The target is bS16, a protein of the small subunit of the bacterial ribosome. Its site here is a patch of strands, loops and helix where aromatic and charged side chains mix, and the binder is an antibody Fv.

Target sequence: MVVIRLSRGGAKDRPFYNVVVTDSRNRRDGRFIERVGFYDPSAKEGAEGVRFKLDRVNHWVGVGAQVSDTVARLLKGYKPAAA

Starting antibody: VH: DVQLQESGPSLVKPSQTLSLTCSVTGDSLRFGQWSWIRKFPGNRLEYMGYVTYTGDAVYNPSLKSRISITRDTSKNQYYLDLNSVTTEDTATYYCANEDFNYWGQGTLVTVSA VL: DIVLTQSPATLSVTPGNSVSLSCRASQSVIISLHWYQQKSHESPRLLIKYASILESGIPSRFRGRGRGTRFRLSINSVETEDFGMYFCQQDVTTPSTFGGGTKLEIK

A model of the two together, with the target as the first chain:
Amino acid sequence: MVVIRLSRGGAKDRPFYNVVVTDSRNRRDGRFIERVGFYDPSAKEGAEGVRFKLDRVNHWVGVGAQVSDTVARLLKGYKPAAA
Amino acid sequence: DVQLQESGPSLVKPSQTLSLTCSVTGDSLRFGQWSWIRKFPGNRLEYMGYVTYTGDAVYNPSLKSRISITRDTSKNQYYLDLNSVTTEDTATYYCANEDFNYWGQGTLVTVSA
Amino acid sequence: DIVLTQSPATLSVTPGNSVSLSCRASQSVIISLHWYQQKSHESPRLLIKYASILESGIPSRFRGRGRGTRFRLSINSVETEDFGMYFCQQDVTTPSTFGGGTKLEIK
Repeated sequence: MVVIRLSRGGAKDRPFYNVVVTDSRNRRDGRFIERVGFYDPSAKEGAEGVRFKLDRVNHWVGVGAQVSDTVARLLKGYKPAAA
Repeated sequence: DVQLQESGPSLVKPSQTLSLTCSVTGDSLRFGQWSWIRKFPGNRLEYMGYVTYTGDAVYNPSLKSRISITRDTSKNQYYLDLNSVTTEDTATYYCANEDFNYWGQGTLVTVSA
Repeated sequence: DIVLTQSPATLSVTPGNSVSLSCRASQSVIISLHWYQQKSHESPRLLIKYASILESGIPSRFRGRGRGTRFRLSINSVETEDFGMYFCQQDVTTPSTFGGGTKLEIK
């Protein structure tokens, strides 16, 4: 089953995440198909901490990929930067 | 270890299609994003696009009308086609993996009449 | 497109001295900013990923810092093998883009 989820990177005390398309049976930080976003949970209030490649996310959802609860929450509040 | 190697012609005439192959050993095209990058005379780098295992490709919008990136997972190879080339497409062409920590050697392609 | 402006364009240094290279983004790239070294007739070599993480096999004299739009690459005690071109790259916004480069040369 194809899923869009977070994949942890960075140092133990300063994690960041890639938003990745992968098989749901893989480990969270394992191999992936495509990187479609970025999430920095350490971003200060008011600083940008989330970026999605929305056209890629929408493509994968359109072909049946499931979205993890965490990514769904981030997408719900996401407002892309003005053009 | 992972190795990437570009191959193809070193000279292409204007208006023709530039076609290159990247051969990958030590890793599988079944995962990740597989990229083409080029370096123009004068040290300017341009990201061209990538292809995924499923055959989806994402292109630099500046090239979208002329570029195609495809792959063959059974040969563990992926390909660049750049249509309607001009002398401005003269560059060293690189293939690279998803994390950009493995690059091919680069192949110089000259577009000249 | 996010424009990455590197400065200075050329930096002359005597081996043993330390240097700092700048990369400025026209829009925030958060921490998705990577540094590469490229010597004549070689492929780019990844040095620093995500602004500050040293790639495996890269000497600890290389250090990256920054967030948002302002990034720096530092080289403590430059060695003769360090001369060449240095590029920054963002990969958070399509299309991915590279800076124009800084040439590090012997003084």

Residues are numbered sequentially along each chain, not by an antibody scheme. All structures and binding changes here are computed predictions, not observations. Each candidate is built on and compared with the baseline, the best design so far.

Q: Light-chain Ser32, in CDR-L1, has no steady contact with the target. Is valine in its place worth synthesizing for tighter binding?

A: Probably not; predicted binding looks unchanged, so the baseline stays. Valine meets target Phe16 and Phe38, and light-chain Val92 also reaches Phe38, but light-chain Ile30 and Ile31 leave that ring. The gains and losses may cancel.

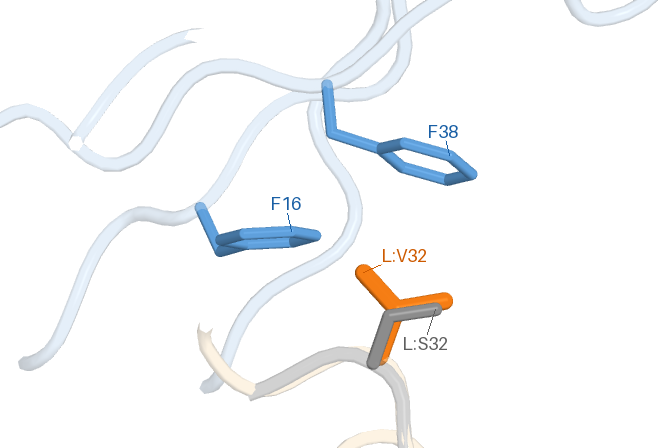
Valine (orange) in place of light-chain Ser32 (gray), with target Phe16 and Phe38 (blue). Each close-up shows one of several predicted models, with close polar atoms joined by dashes; only those that persist from model to model count as bonds in the text.

Q: Heavy-chain Gly32, in CDR-H1, shares a backbone-to-backbone hydrogen bond with target Phe32. How does a candidate with aspartate in its place compare with the baseline?

A: Its predicted affinity falls far short. The model finds no reliable way to seat the antibody, perhaps because backbones this close leave little room for a side chain.

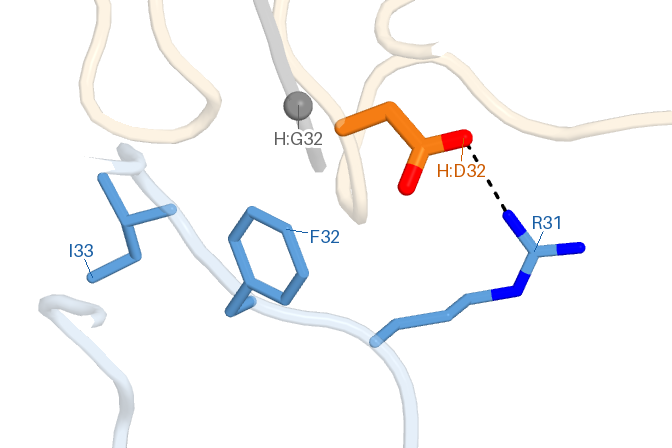
Aspartate in place of heavy-chain Gly32, with target Arg31, Phe32 and Ile33.

Q: The backbone of light-chain Ser28, in CDR-L1, hydrogen-bonds to target Arg51. With asparagine in place of both this serine and heavy-chain Gly32, the partner of target Phe32, does the antibody hold on more tightly?

A: Seemingly not; its modelled grip loosens sharply, and its placement is uncertain. A second poor result without the glycine suggests that position needs to stay tiny, though the light-chain mutation could contribute.

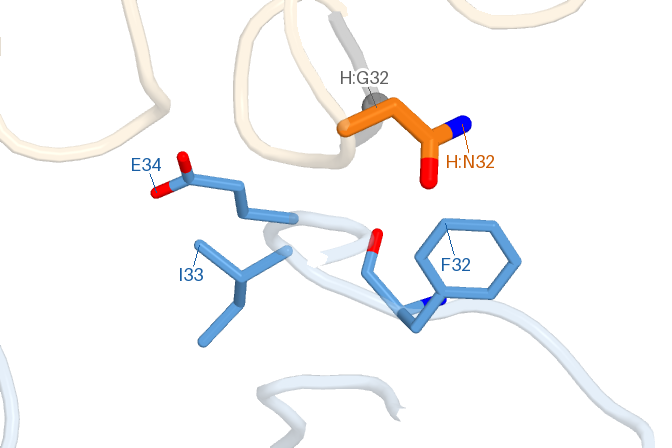
Asparagine in place of heavy-chain Gly32, with target Phe32, Ile33 and Glu34.

Q: Light-chain Ser28 and Val92, the latter in CDR-L3, both touch target Arg51. Which way does binding move with histidine in place of Ser28 and glutamate in place of Val92?

A: Steeply downward, by prediction. Glutamate might seem a natural partner for arginine, but no dependable complex emerges, and neither mutation can be singled out.

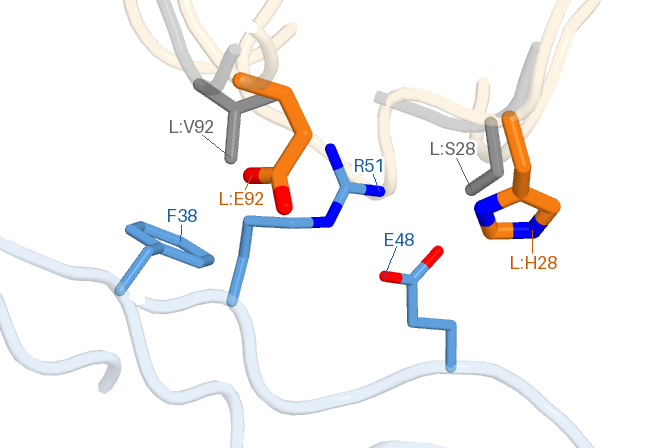
Histidine in place of light-chain Ser28 and glutamate in place of light-chain Val92, overlaid on the earlier design's pose, with target Phe38, Glu48 and Arg51.

Q: Light-chain Ile30, in CDR-L1, rests against target Phe38, Glu48 and Gly49. Does glycine in its place sacrifice binding strength?

A: Yes, a great deal of predicted strength goes, along with any clear binding arrangement. Removing the side chain probably leaves a gap and makes the loop floppier.

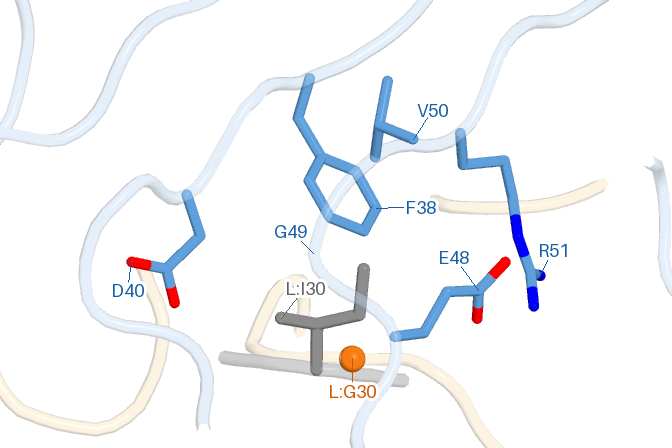
Glycine in place of light-chain Ile30, with target Phe38, Glu48, Gly49 and their neighbours.

Q: Light-chain Asp91, in CDR-L3, only grazes target Arg35 and Lys53. Does glutamine in its place, with valine in place of light-chain Ile30 beside target Phe38, improve or worsen binding?

A: It greatly worsens computed binding, leaving no trustworthy structure. Either the shorter side chain at position 30 or the lost negative charge at 91 could be responsible.

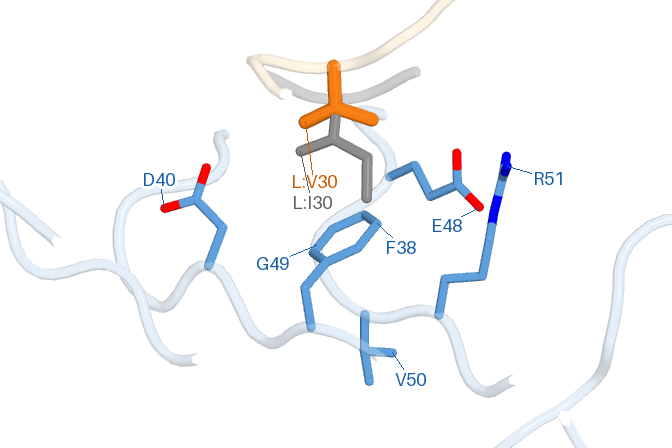
Valine in place of light-chain Ile30, with target Phe38, Glu48, Gly49 and their neighbours.

Q: Is a candidate with only tryptophan in place of light-chain Asp91, at the fringe of target Arg35 and Lys53, worth making?

A: No, it is expected to bind far worse, and the model cannot settle on a complex. Both replacements of Asp91 remove an acid near two basic residues, so its charge may matter more than its faint contacts suggest. Tryptophan's bulk could also hurt.

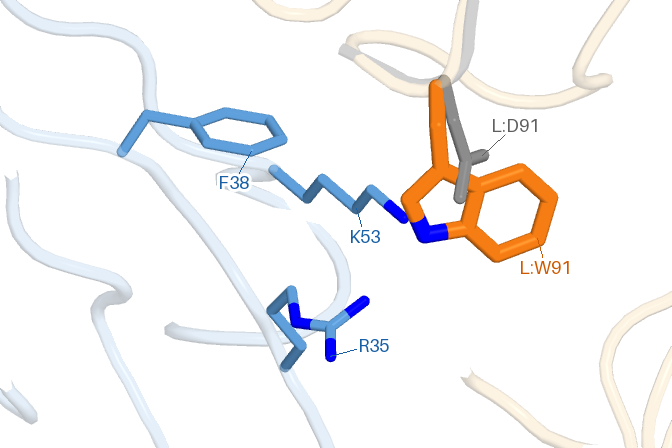
Tryptophan in place of light-chain Asp91, with target Arg35, Phe38 and Lys53.

Q: Light-chain Ile53, in CDR-L2, lies against target Gly10 and Phe16. How does threonine in its place compare with the baseline?

A: It matches closely in predicted affinity and is not kept. Threonine makes no lasting target contact, which suggests that the isoleucine's packing contributes little.

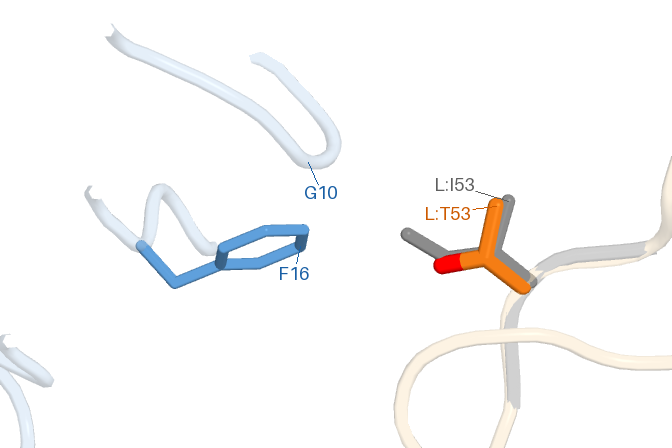
Threonine in place of light-chain Ile53, with target Gly10 and Phe16.

Q: Heavy-chain Val58, in CDR-H2, leans on target Arg56, while light-chain Thr94, in CDR-L3, brushes target Lys53. Do glutamate in place of Val58 and isoleucine in place of Thr94 tighten the hold?

A: Seemingly not; the computed hold is much looser. An acid near arginine sounds attractive, but without a credible structure or separate tests of these mutations, the cause stays open.

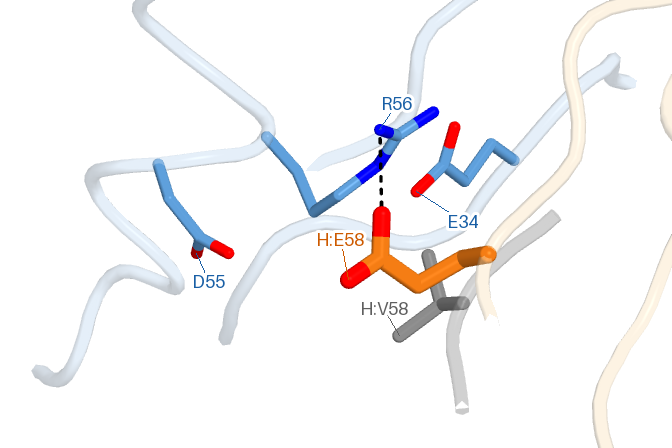
Glutamate in place of heavy-chain Val58, with target Glu34, Asp55 and Arg56.

Q: Light-chain Tyr50, in CDR-L2, nestles against target Phe16 and Phe38 and hydrogen-bonds to target Asn18. In which direction does aspartate in its place move binding?

A: Far downward, the model predicts. Aspartate keeps only the Phe16 contact, and the backbone of heavy-chain Glu98 loses its hydrogen bond to target Arg35. A short, charged group is probably a poor substitute for a ring on this aromatic patch.

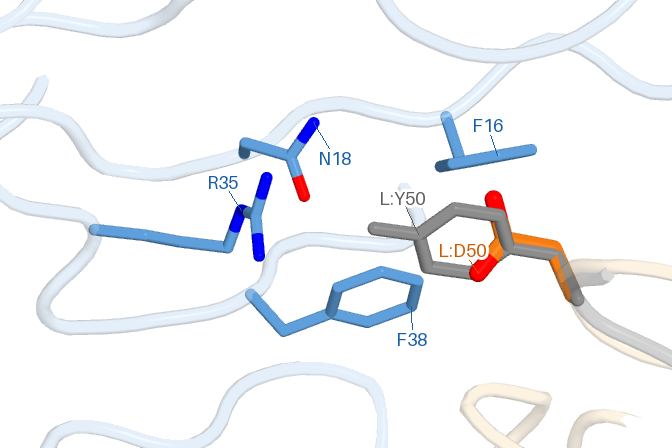
Aspartate in place of light-chain Tyr50, with target Phe16, Asn18, Arg35 and Phe38.

Q: Does valine in place of light-chain Ile53, which touches target Gly10 and Phe16, cost any binding strength?

A: No, predicted strength is preserved, and the baseline stands. Valine just skims Phe16, while several heavy-chain contacts rearrange. As with threonine, the position seems forgiving.

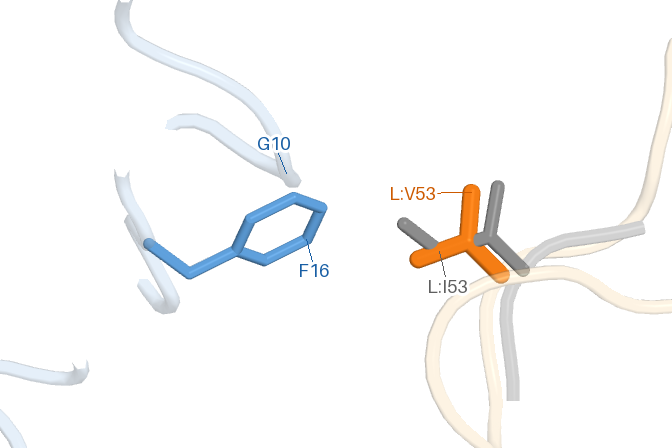
Valine in place of light-chain Ile53, with target Gly10 and Phe16.

Q: Heavy-chain Thr52, in CDR-H2, touches target Glu34, and light-chain Tyr50 engages target Phe16, Asn18 and Phe38. Do glutamate in place of Thr52 and arginine in place of Tyr50 improve or worsen binding?

A: They worsen it severely in the model, which yields no convincing complex. Repulsion from Glu34 and loss of the tyrosine ring are both plausible causes.

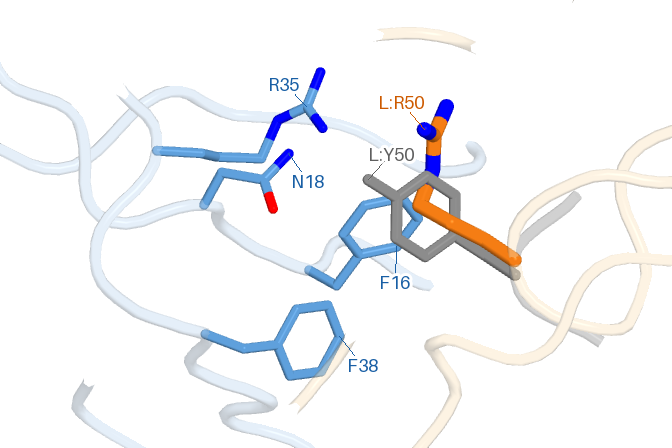
Arginine in place of light-chain Tyr50, overlaid on the earlier design's pose, with target Phe16, Asn18, Arg35 and Phe38.

Q: Heavy-chain Glu98, in CDR-H3, lies against target Phe32 and hydrogen-bonds through its backbone to target Arg35. Is serine in its place worth making, together with valine in place of light-chain Ser32, which lacks a steady partner?

A: Yes, likely worth it: predicted binding improves, and this candidate becomes the baseline. Serine keeps the backbone bond, and valine again meets target Phe16 and Phe38. Since valine alone is neutral, the gain seems to need the serine, by itself or in combination. It may spare the cost of burying a charge beside target Phe32.

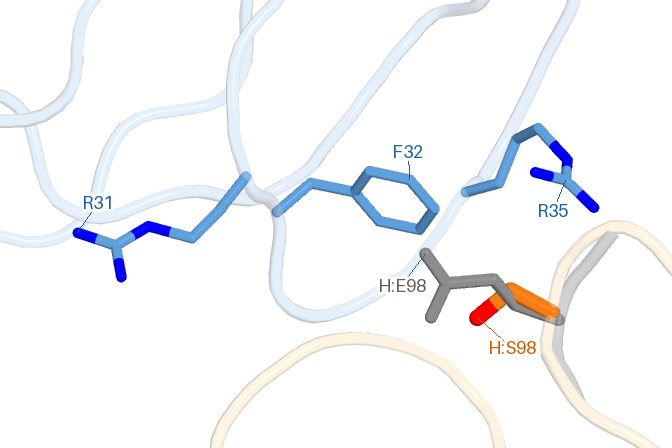
Serine in place of heavy-chain Glu98, with target Arg31, Phe32 and Arg35.

Q: Light-chain Ile30 now sits against target Asp40 and Glu48. How does asparagine in its place compare with the baseline?

A: It is about level in modelled affinity, so isoleucine stays. Asparagine touches target Phe38 and hydrogen-bonds to Asp40 and the Glu48 backbone, but light-chain Val32 loses Phe38 and light-chain Ser28 loses its bond to Glu48. Given the glycine result, filling this space may matter more than being hydrophobic.

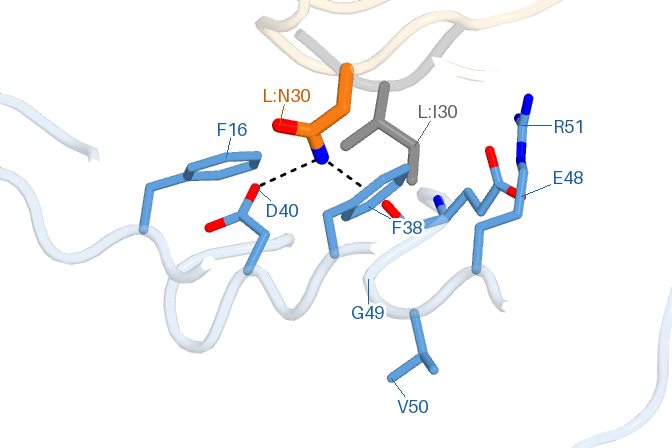
Asparagine in place of light-chain Ile30, with target Phe38, Asp40, Glu48 and their neighbours.

Q: Heavy-chain Phe31, in CDR-H1, rests on target Arg31. Does leucine in its place give a firmer grip?

A: Seemingly not; the predicted grip stays similar, and phenylalanine remains. Leucine also reaches Arg31, so an aromatic ring appears unnecessary here.

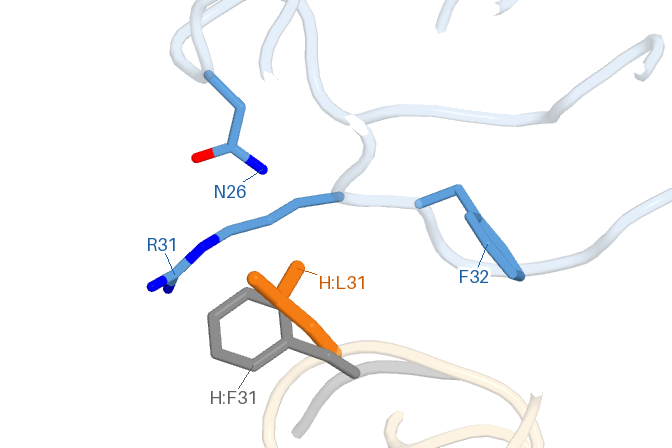
Leucine in place of heavy-chain Phe31, with target Asn26, Arg31 and Phe32.

Q: Light-chain Thr94 makes only glancing contact with target Lys53. Which way does binding go with tyrosine in its place?

A: Downward: computed binding deteriorates, and the mutation is dropped. Tyrosine finds no stable partner, although light-chain Thr93 gains a hydrogen bond to target Arg51. The contacts do not explain the decline.

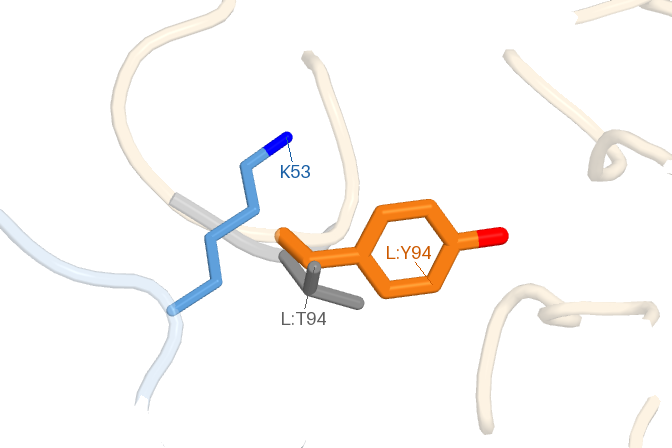
Tyrosine in place of light-chain Thr94, with target Lys53.

Q: Heavy-chain Thr52 now touches target Ile33 and Glu34. Does isoleucine in its place sacrifice binding strength?

A: No, predicted strength improves, making this the baseline. Isoleucine keeps Glu34 and trades Ile33 for target Trp60, which heavy-chain Thr54 releases. Heavy-chain Ser98 also settles against target Phe32. The larger hydrophobic side chain probably suits the tryptophan ring better.

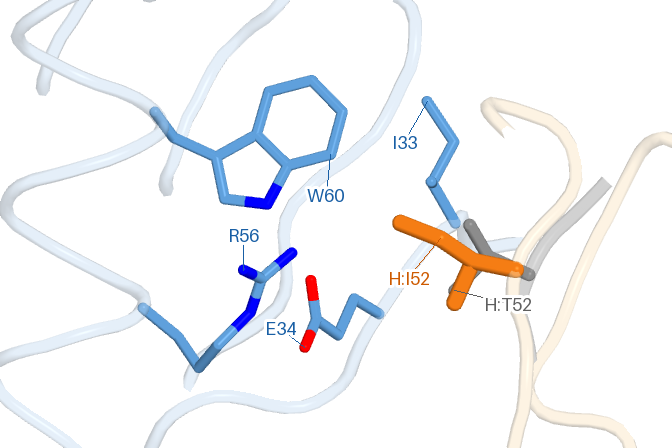
Isoleucine in place of heavy-chain Thr52, with target Ile33, Glu34, Arg56 and Trp60.

That candidate is the best overall and is predicted to bind far better than the starting antibody. It carries isoleucine in place of heavy-chain Thr52, serine in place of heavy-chain Glu98 and valine in place of light-chain Ser32.

Final antibody: VH: DVQLQESGPSLVKPSQTLSLTCSVTGDSLRFGQWSWIRKFPGNRLEYMGYVIYTGDAVYNPSLKSRISITRDTSKNQYYLDLNSVTTEDTATYYCANSDFNYWGQGTLVTVSA VL: DIVLTQSPATLSVTPGNSVSLSCRASQSVIIVLHWYQQKSHESPRLLIKYASILESGIPSRFRGRGRGTRFRLSINSVETEDFGMYFCQQDVTTPSTFGGGTKLEIK

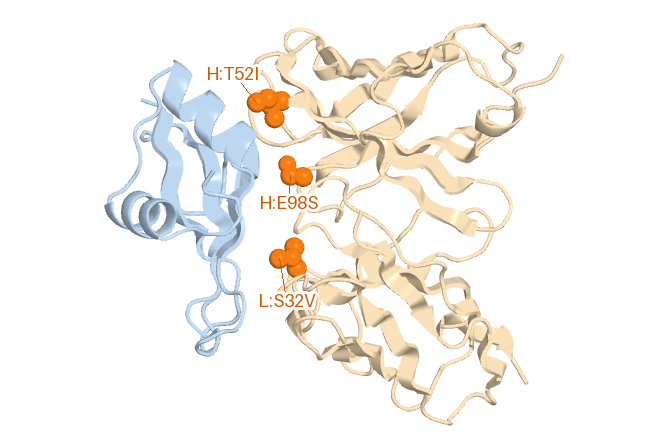
The whole final complex, with the target pale blue, the antibody pale orange and the side chains that differ from the start as orange spheres.

On the heavy chain, the predictions favor glycine at 32 for backbone pairing with target Phe32, a hydrophobic side chain at 52 beside target Trp60, and a small neutral one at 98, tested only alongside light-chain Val32. Heavy-chain Asp27, Asp56 and Asp99, never varied, form modelled salt bridges with target Arg31, Arg56 and Arg35, respectively.

On the light chain, they favor tyrosine at 50 against target Phe16 and Asn18, a space-filling isoleucine or asparagine at 30, and aspartate at 91, which pairs with target Arg35 in the final model. Light-chain Val32 and Val92 cover target Phe38, while light-chain position 53 and heavy-chain position 31 tolerate modest swaps.

The predictions argue against adding a side chain at heavy-chain 32, removing one at light-chain 30, or putting charge at light-chain 50 or bulk at light-chain 91 or 94. Nor do the site's many arginines justify adding acids freely: every candidate with a new aspartate or glutamate is predicted to bind far worse, though several carry a second mutation.